The target was a GntR family transcriptional regulator from Micrococcales.

Target sequence: MSTQISVDLEAATAPYEQIRSQIAALINLGELAPGNRLPTVRALATDLGVAAGTVARAYKELEAEGLISSRRRAGTVVSERPGSADT

Starting nanobody, numbered sequentially along its chain: QVQLVESGGGLVQAGGSLRLSCAASGSISSIDAMGWYRQAPGKERELVAAIMLDFGSAYYADSVKGRFTISRDNAKNTVYLQMNSLKPEDTAVYYCAADDHPYYTVYWGQGTQVTVSS

A model of the two together, with the target as the first chain:
Amino acid sequence: MSTQISVDLEAATAPYEQIRSQIAALINLGELAPGNRLPTVRALATDLGVAAGTVARAYKELEAEGLISSRRRAGTVVSERPGSADT
Amino acid sequence: QVQLVESGGGLVQAGGSLRLSCAASGSISSIDAMGWYRQAPGKERELVAAIMLDFGSAYYADSVKGRFTISRDNAKNTVYLQMNSLKPEDTAVYYCAADDHPYYTVYWGQGTQVTVSS
């Protein structure tokens, strides 16, 4: 995950939106497949050098879009949905 | 709704370079990312590179890092893949893809052949 996305703190796009949109694009383009696990909020925040709340907001928005889901014992995973992986 | 036209493929000797182009047309205002896939015969397709159109952050597969560069020209609705230090292993059909996130749709080009001879 941390090698697949990046945050540019100098860009006009807010850091949480940069995180959200890059993960969404990788899901839609099929690089992150349904059932794949995402890092914990804290792990990803550490790797990207951002506050945990920034990653948490991105994950909440991705979940609201139906792209990821929280599972009790599996953590956060890419959802099973029709998507960009189709060709 | 969205059409993608690739160009720039061809035959090149190992160590050479090629530049692929992908021009997008149609209902493109909601496209948030574009990228390139490749598929060699008998292999699964792989995402080679992608770029976020709004802020320019790019993804690269490990196999191409340092050799390939994706770039964008938003005024022309075009993305480019500069492929340097080409190897025979890079031989594949290269497909452009565009992510239309609000409609959960990915559009694909017809593909362009890249052949790297040893």

All structures and binding effects here were computed rather than measured, so they may be mistaken.

## Trial 1: Y59G

Y59G, in CDR2, scored far below the starting design. The tyrosine had rested against target Q4, L26 and E31 and hydrogen-bonded to E31. With glycine, the nanobody could not be placed reliably, suggesting that this side chain helped anchor it.

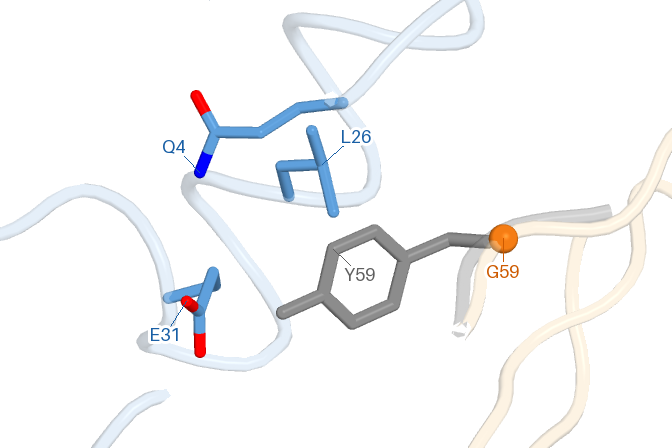
Y59G overlaid on the earlier pose, with the old side chain gray, the new residue orange and target Q4, L26 and E31 blue. Throughout, dashed lines are the polar contacts of just the one model drawn; the description keeps to bonds found in a majority of the models.

## Trial 2: S57P

S57P, also in CDR2, brought a large predicted loss. The serine had only grazed target S6 and Q22, yet proline left the binding orientation uncertain. Proline restricts the backbone and lacks an amide hydrogen, so it may have distorted the loop.

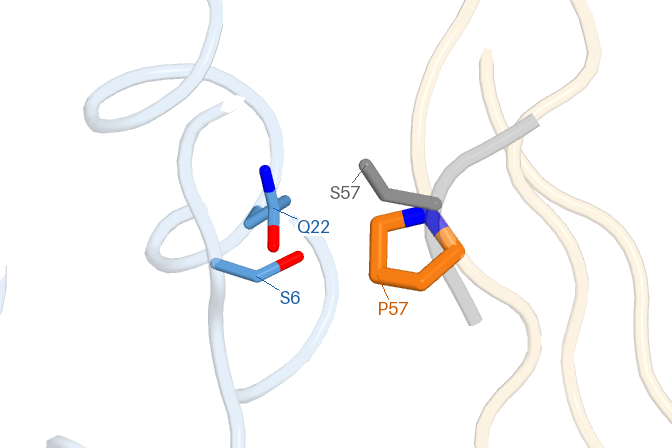
S57P beside target S6 and Q22.

## Trial 3: Y59M

Y59M ranked far worse than the starting design. Methionine kept contact with target Q4 and L26 and added I5 and Q22, but lost E31. A flexible chain was apparently a poor replacement for a flat, rigid ring.

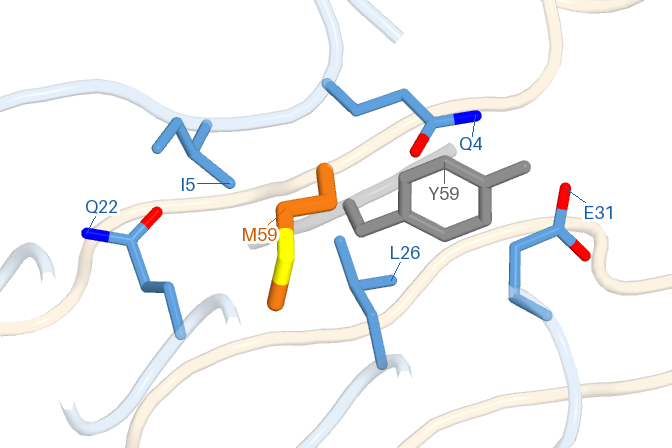
Y59M among target Q4, I5, Q22, L26 and E31.

## Trial 4: Y104K

Y104K, in CDR3, was predicted to strengthen binding, and the variant became the best design so far. The tyrosine had hydrogen-bonded to the backbone of target E65 and leaned on target R81. Lysine made no lasting contact, and binder V106 lost its contact with target N28. These changes do not explain the gain.

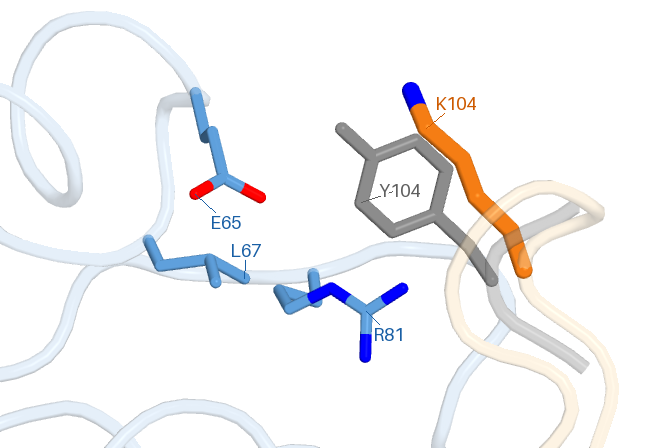
Y104K with target E65, L67 and R81.

## Trial 5: H101L

Adding H101L in CDR3 caused a large predicted loss relative to the Y104K design. Histidine had hydrogen-bonded to target N28 and E65, whereas leucine lay against target S21, A24, A25 and N28. Nonpolar contact probably could not make up for those bonds.

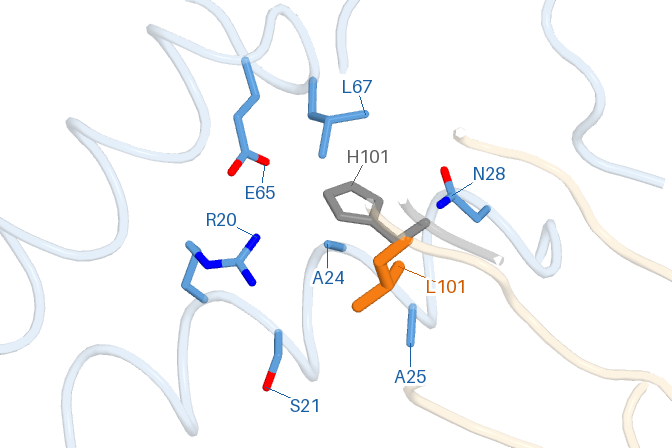
H101L near target S21, A24, A25, N28 and E65.

## Trial 6: A97I

A97I, at the base of CDR3, scored above the Y104K design. Alanine had scarcely reached target L29, while isoleucine packed against it, although binder Y37 gave up its own packing there. The larger branched side chain likely covered the leucine better. Y104K+A97I was carried forward as the best design so far.

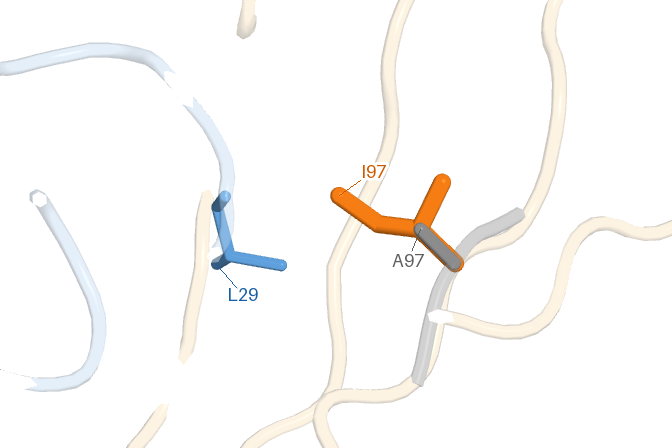
A97I next to target L29.

## Trial 7: V106F

The CDR3 substitution V106F ranked worse than Y104K+A97I. Both side chains touched target L29, but nearby contacts changed. Binder D99 gained contact with target A25 as binder M52 lost it, and target N28 hydrogen-bonded to the binder's T105 backbone in place of H101. The bulky ring may have unsettled its neighbors.

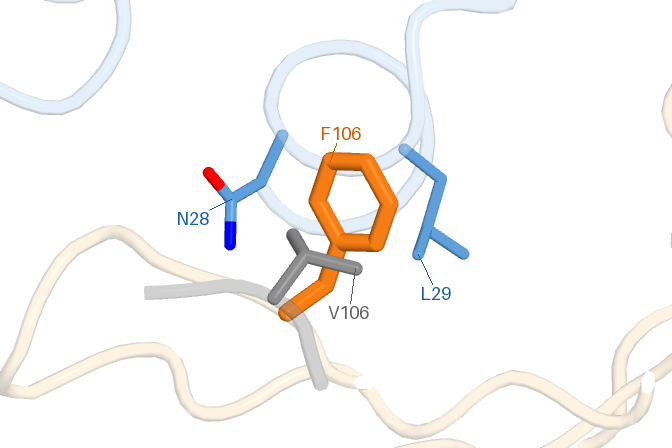
V106F beside target N28 and L29.

## Trial 8: F55T

F55T, in CDR2, was predicted to weaken binding. Phenylalanine had spanned target T13, Q18 and Q22, while threonine merely brushed T13. Binder S57 settled against target Q22, but this apparently did not replace the ring's broad surface.

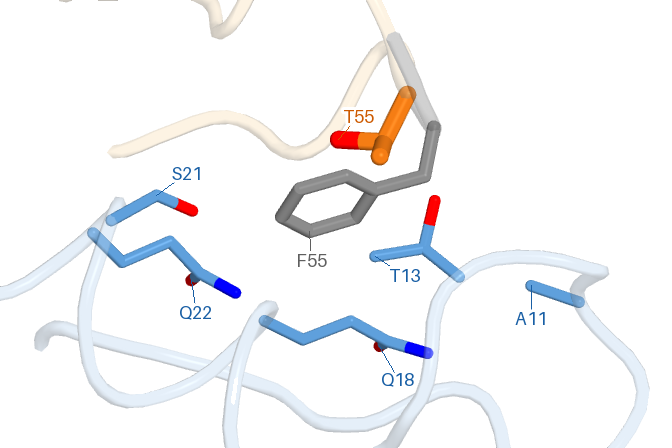
F55T near target T13, Q18 and Q22.

## Trial 9: M52Y

With M52Y in CDR2, the nanobody scored far below the best design so far. Methionine had fitted along S21, Q22 and A25 on a target helix, and tyrosine kept only the latter two. A rigid ring perhaps followed this surface less well than a slender, flexible chain.

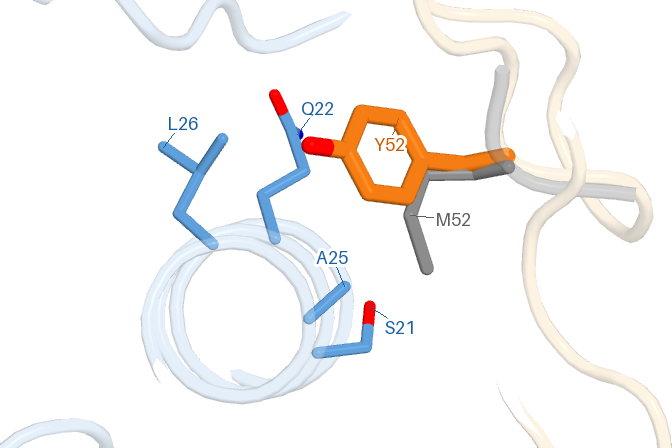
M52Y with target S21, Q22, A25 and L26.

## Trial 10: A50G

A predicted loss followed A50G in CDR2. Alanine had lightly touched target L29, and glycine likewise only skimmed A25 and L29, but the nanobody shifted. Despite some new contacts, binder Y37 lost its hydrogen bond to the target L29 backbone, and binder M52 and F55 left target Q22 and T13, respectively. The alanine's methyl group may have steadied the binding face.

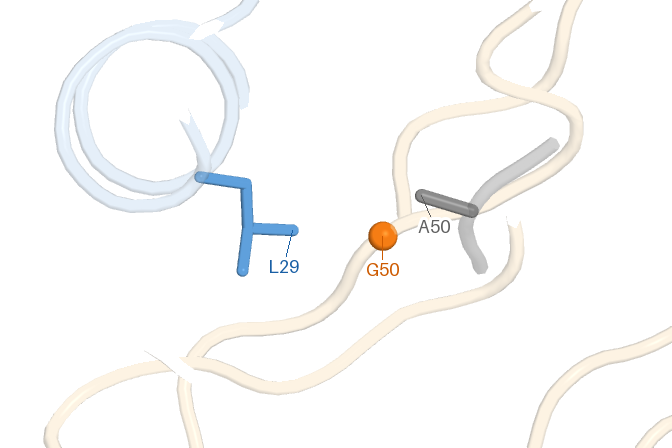
A50G beside target L29.

## Trial 11: H101F

H101F ranked worse than the best design so far. Phenylalanine contacted target A24, E65 and L67 but could not reproduce histidine's hydrogen bonds to target N28 and E65. Its predicted loss was milder than leucine's, though both pointed to a need for polar atoms here.

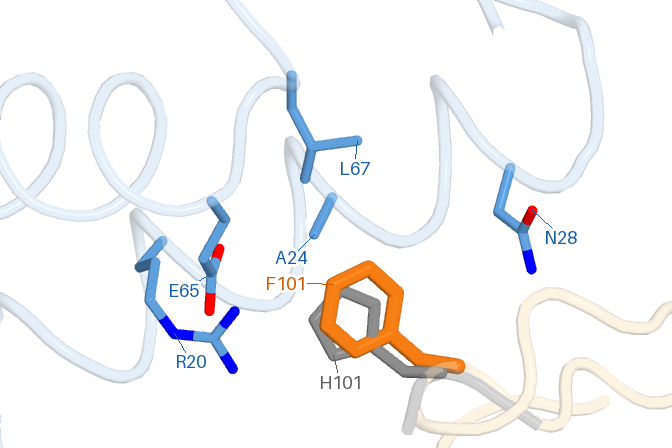
H101F among target A24, N28, E65 and L67.

## Trial 12: Y59L

Y59L was predicted to weaken binding greatly. Leucine touched target Q22 and L26, giving up the tyrosine's contacts with Q4 and E31. The nanobody moved, breaking its Y37 bond to the target L29 backbone and bringing its D32 near target E17, another negative charge. As with methionine, hydrophobicity alone seemed insufficient.

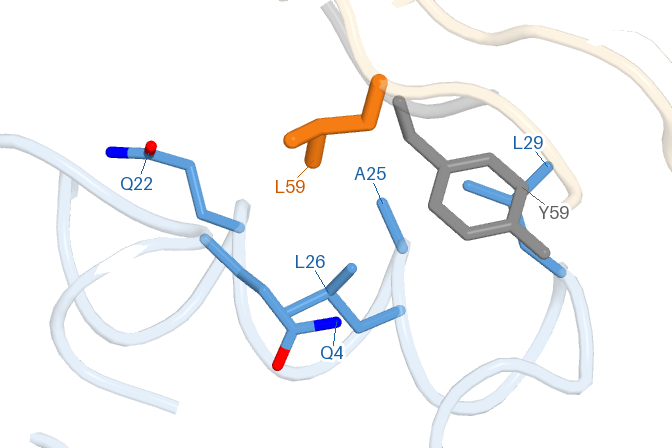
Y59L with target Q4, Q22, A25, L26 and L29, the old binder overlaid on the new pose.

## Trial 13: D99Y

D99Y, in CDR3, scored below the best design so far. Like aspartate, tyrosine touched and hydrogen-bonded to target N28, but it traded target L29 for A25. Binder H101 lost its bond to N28, and binder L47 switched from target E31 to L29. The larger residue may have crowded the polar contacts around N28.

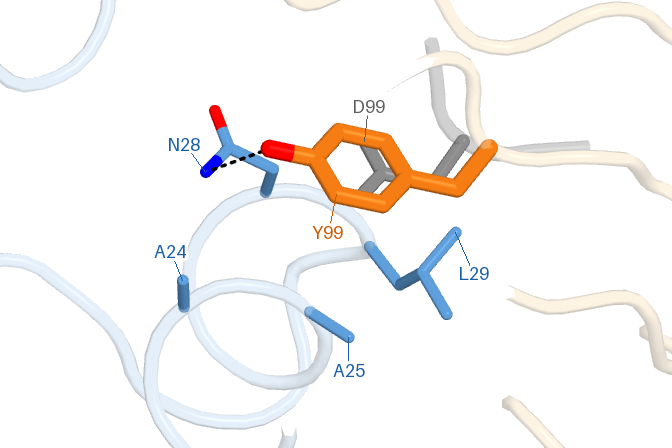
D99Y near target A24, A25, N28 and L29.

## Trial 14: Y59F

Y59F ranked about level with the best design so far and was not adopted. Phenylalanine preserved the packing against target Q4, L26 and E31, losing only the hydrogen bond to E31. Because it differs from tyrosine by just a hydroxyl, the ring appeared to supply most of this position's value.

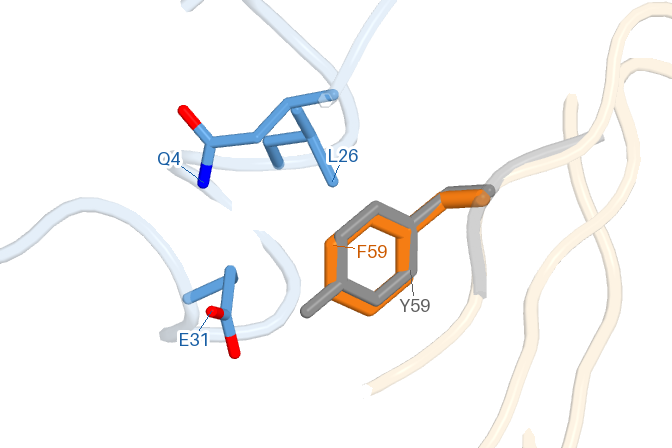
Y59F beside target Q4, L26 and E31.

## Trial 15: D99R

D99R produced a large predicted loss. Arginine retained the hydrogen bond to target N28 and added others to the target backbone at N28 and P82, but no longer touched L29. The nanobody shifted, and its Y37, M52 and F55 lost contacts with target L29, Q22 and Q18, respectively. Accommodating the long side chain probably cost more than the new bonds returned.

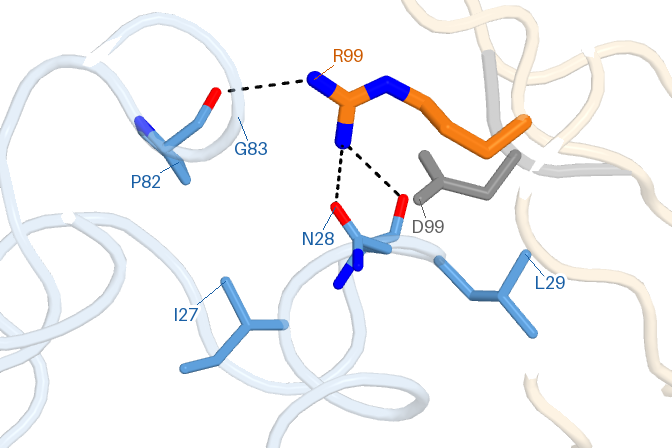
D99R with target N28, L29 and P82, the old binder overlaid on the new pose.

## Trial 16: Y59R

Y59R ranked far worse than the best design so far. Arginine stayed against target L26 and formed a salt bridge with E31, but lost the ring's packing on Q4 and E31. Binder Y37 and V106 gained contacts, while binder D99 left target L29. Charge pairing apparently could not replace the aromatic surface.

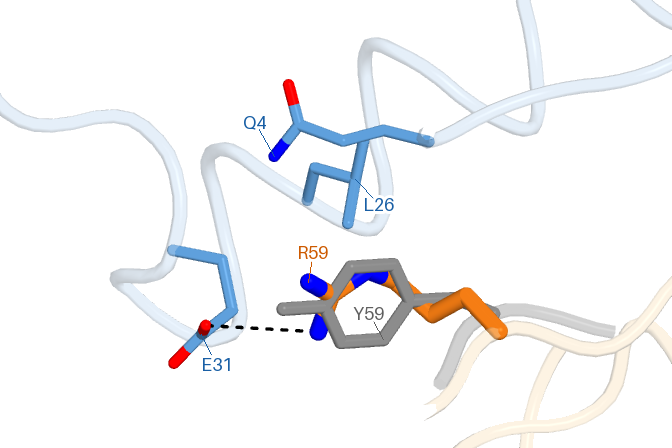
Y59R near target Q4, L26 and E31.

## The final design

The best design overall was Y104K+A97I, which scored far above the starting nanobody.

Final sequence: QVQLVESGGGLVQAGGSLRLSCAASGSISSIDAMGWYRQAPGKERELVAAIMLDFGSAYYADSVKGRFTISRDNAKNTVYLQMNSLKPEDTAVYYCIADDHPYKTVYWGQGTQVTVSS

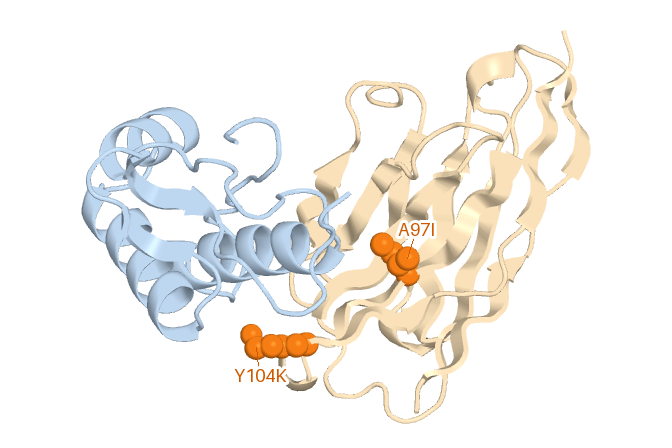
The final complex, with the target pale blue, the binder pale orange and its I97 and K104 side chains as orange spheres.

The predictions favor a binder that covers the target helix around Q18 to L29, along with nearby loop residues. In CDR2, that means an aromatic ring at 59, either tyrosine or phenylalanine, against target Q4, L26 and E31, with flexible M52 and broad F55 along the helix.

In CDR3, they favor the polar D99 and H101 around target N28, with H101 also reaching target E65, and the branched hydrophobic I97 and V106 against target L29. Lysine was preferred to tyrosine at 104 for no evident structural reason. Framework Y37 and L47 contacted target L29 and E31 but were never varied.

The changes to avoid in the binder, on these predictions, are nonaromatic residues at 59, proline at 57, glycine at 50, a small residue at 55, nonpolar residues at 101 and extra bulk at 52, 99 or 106.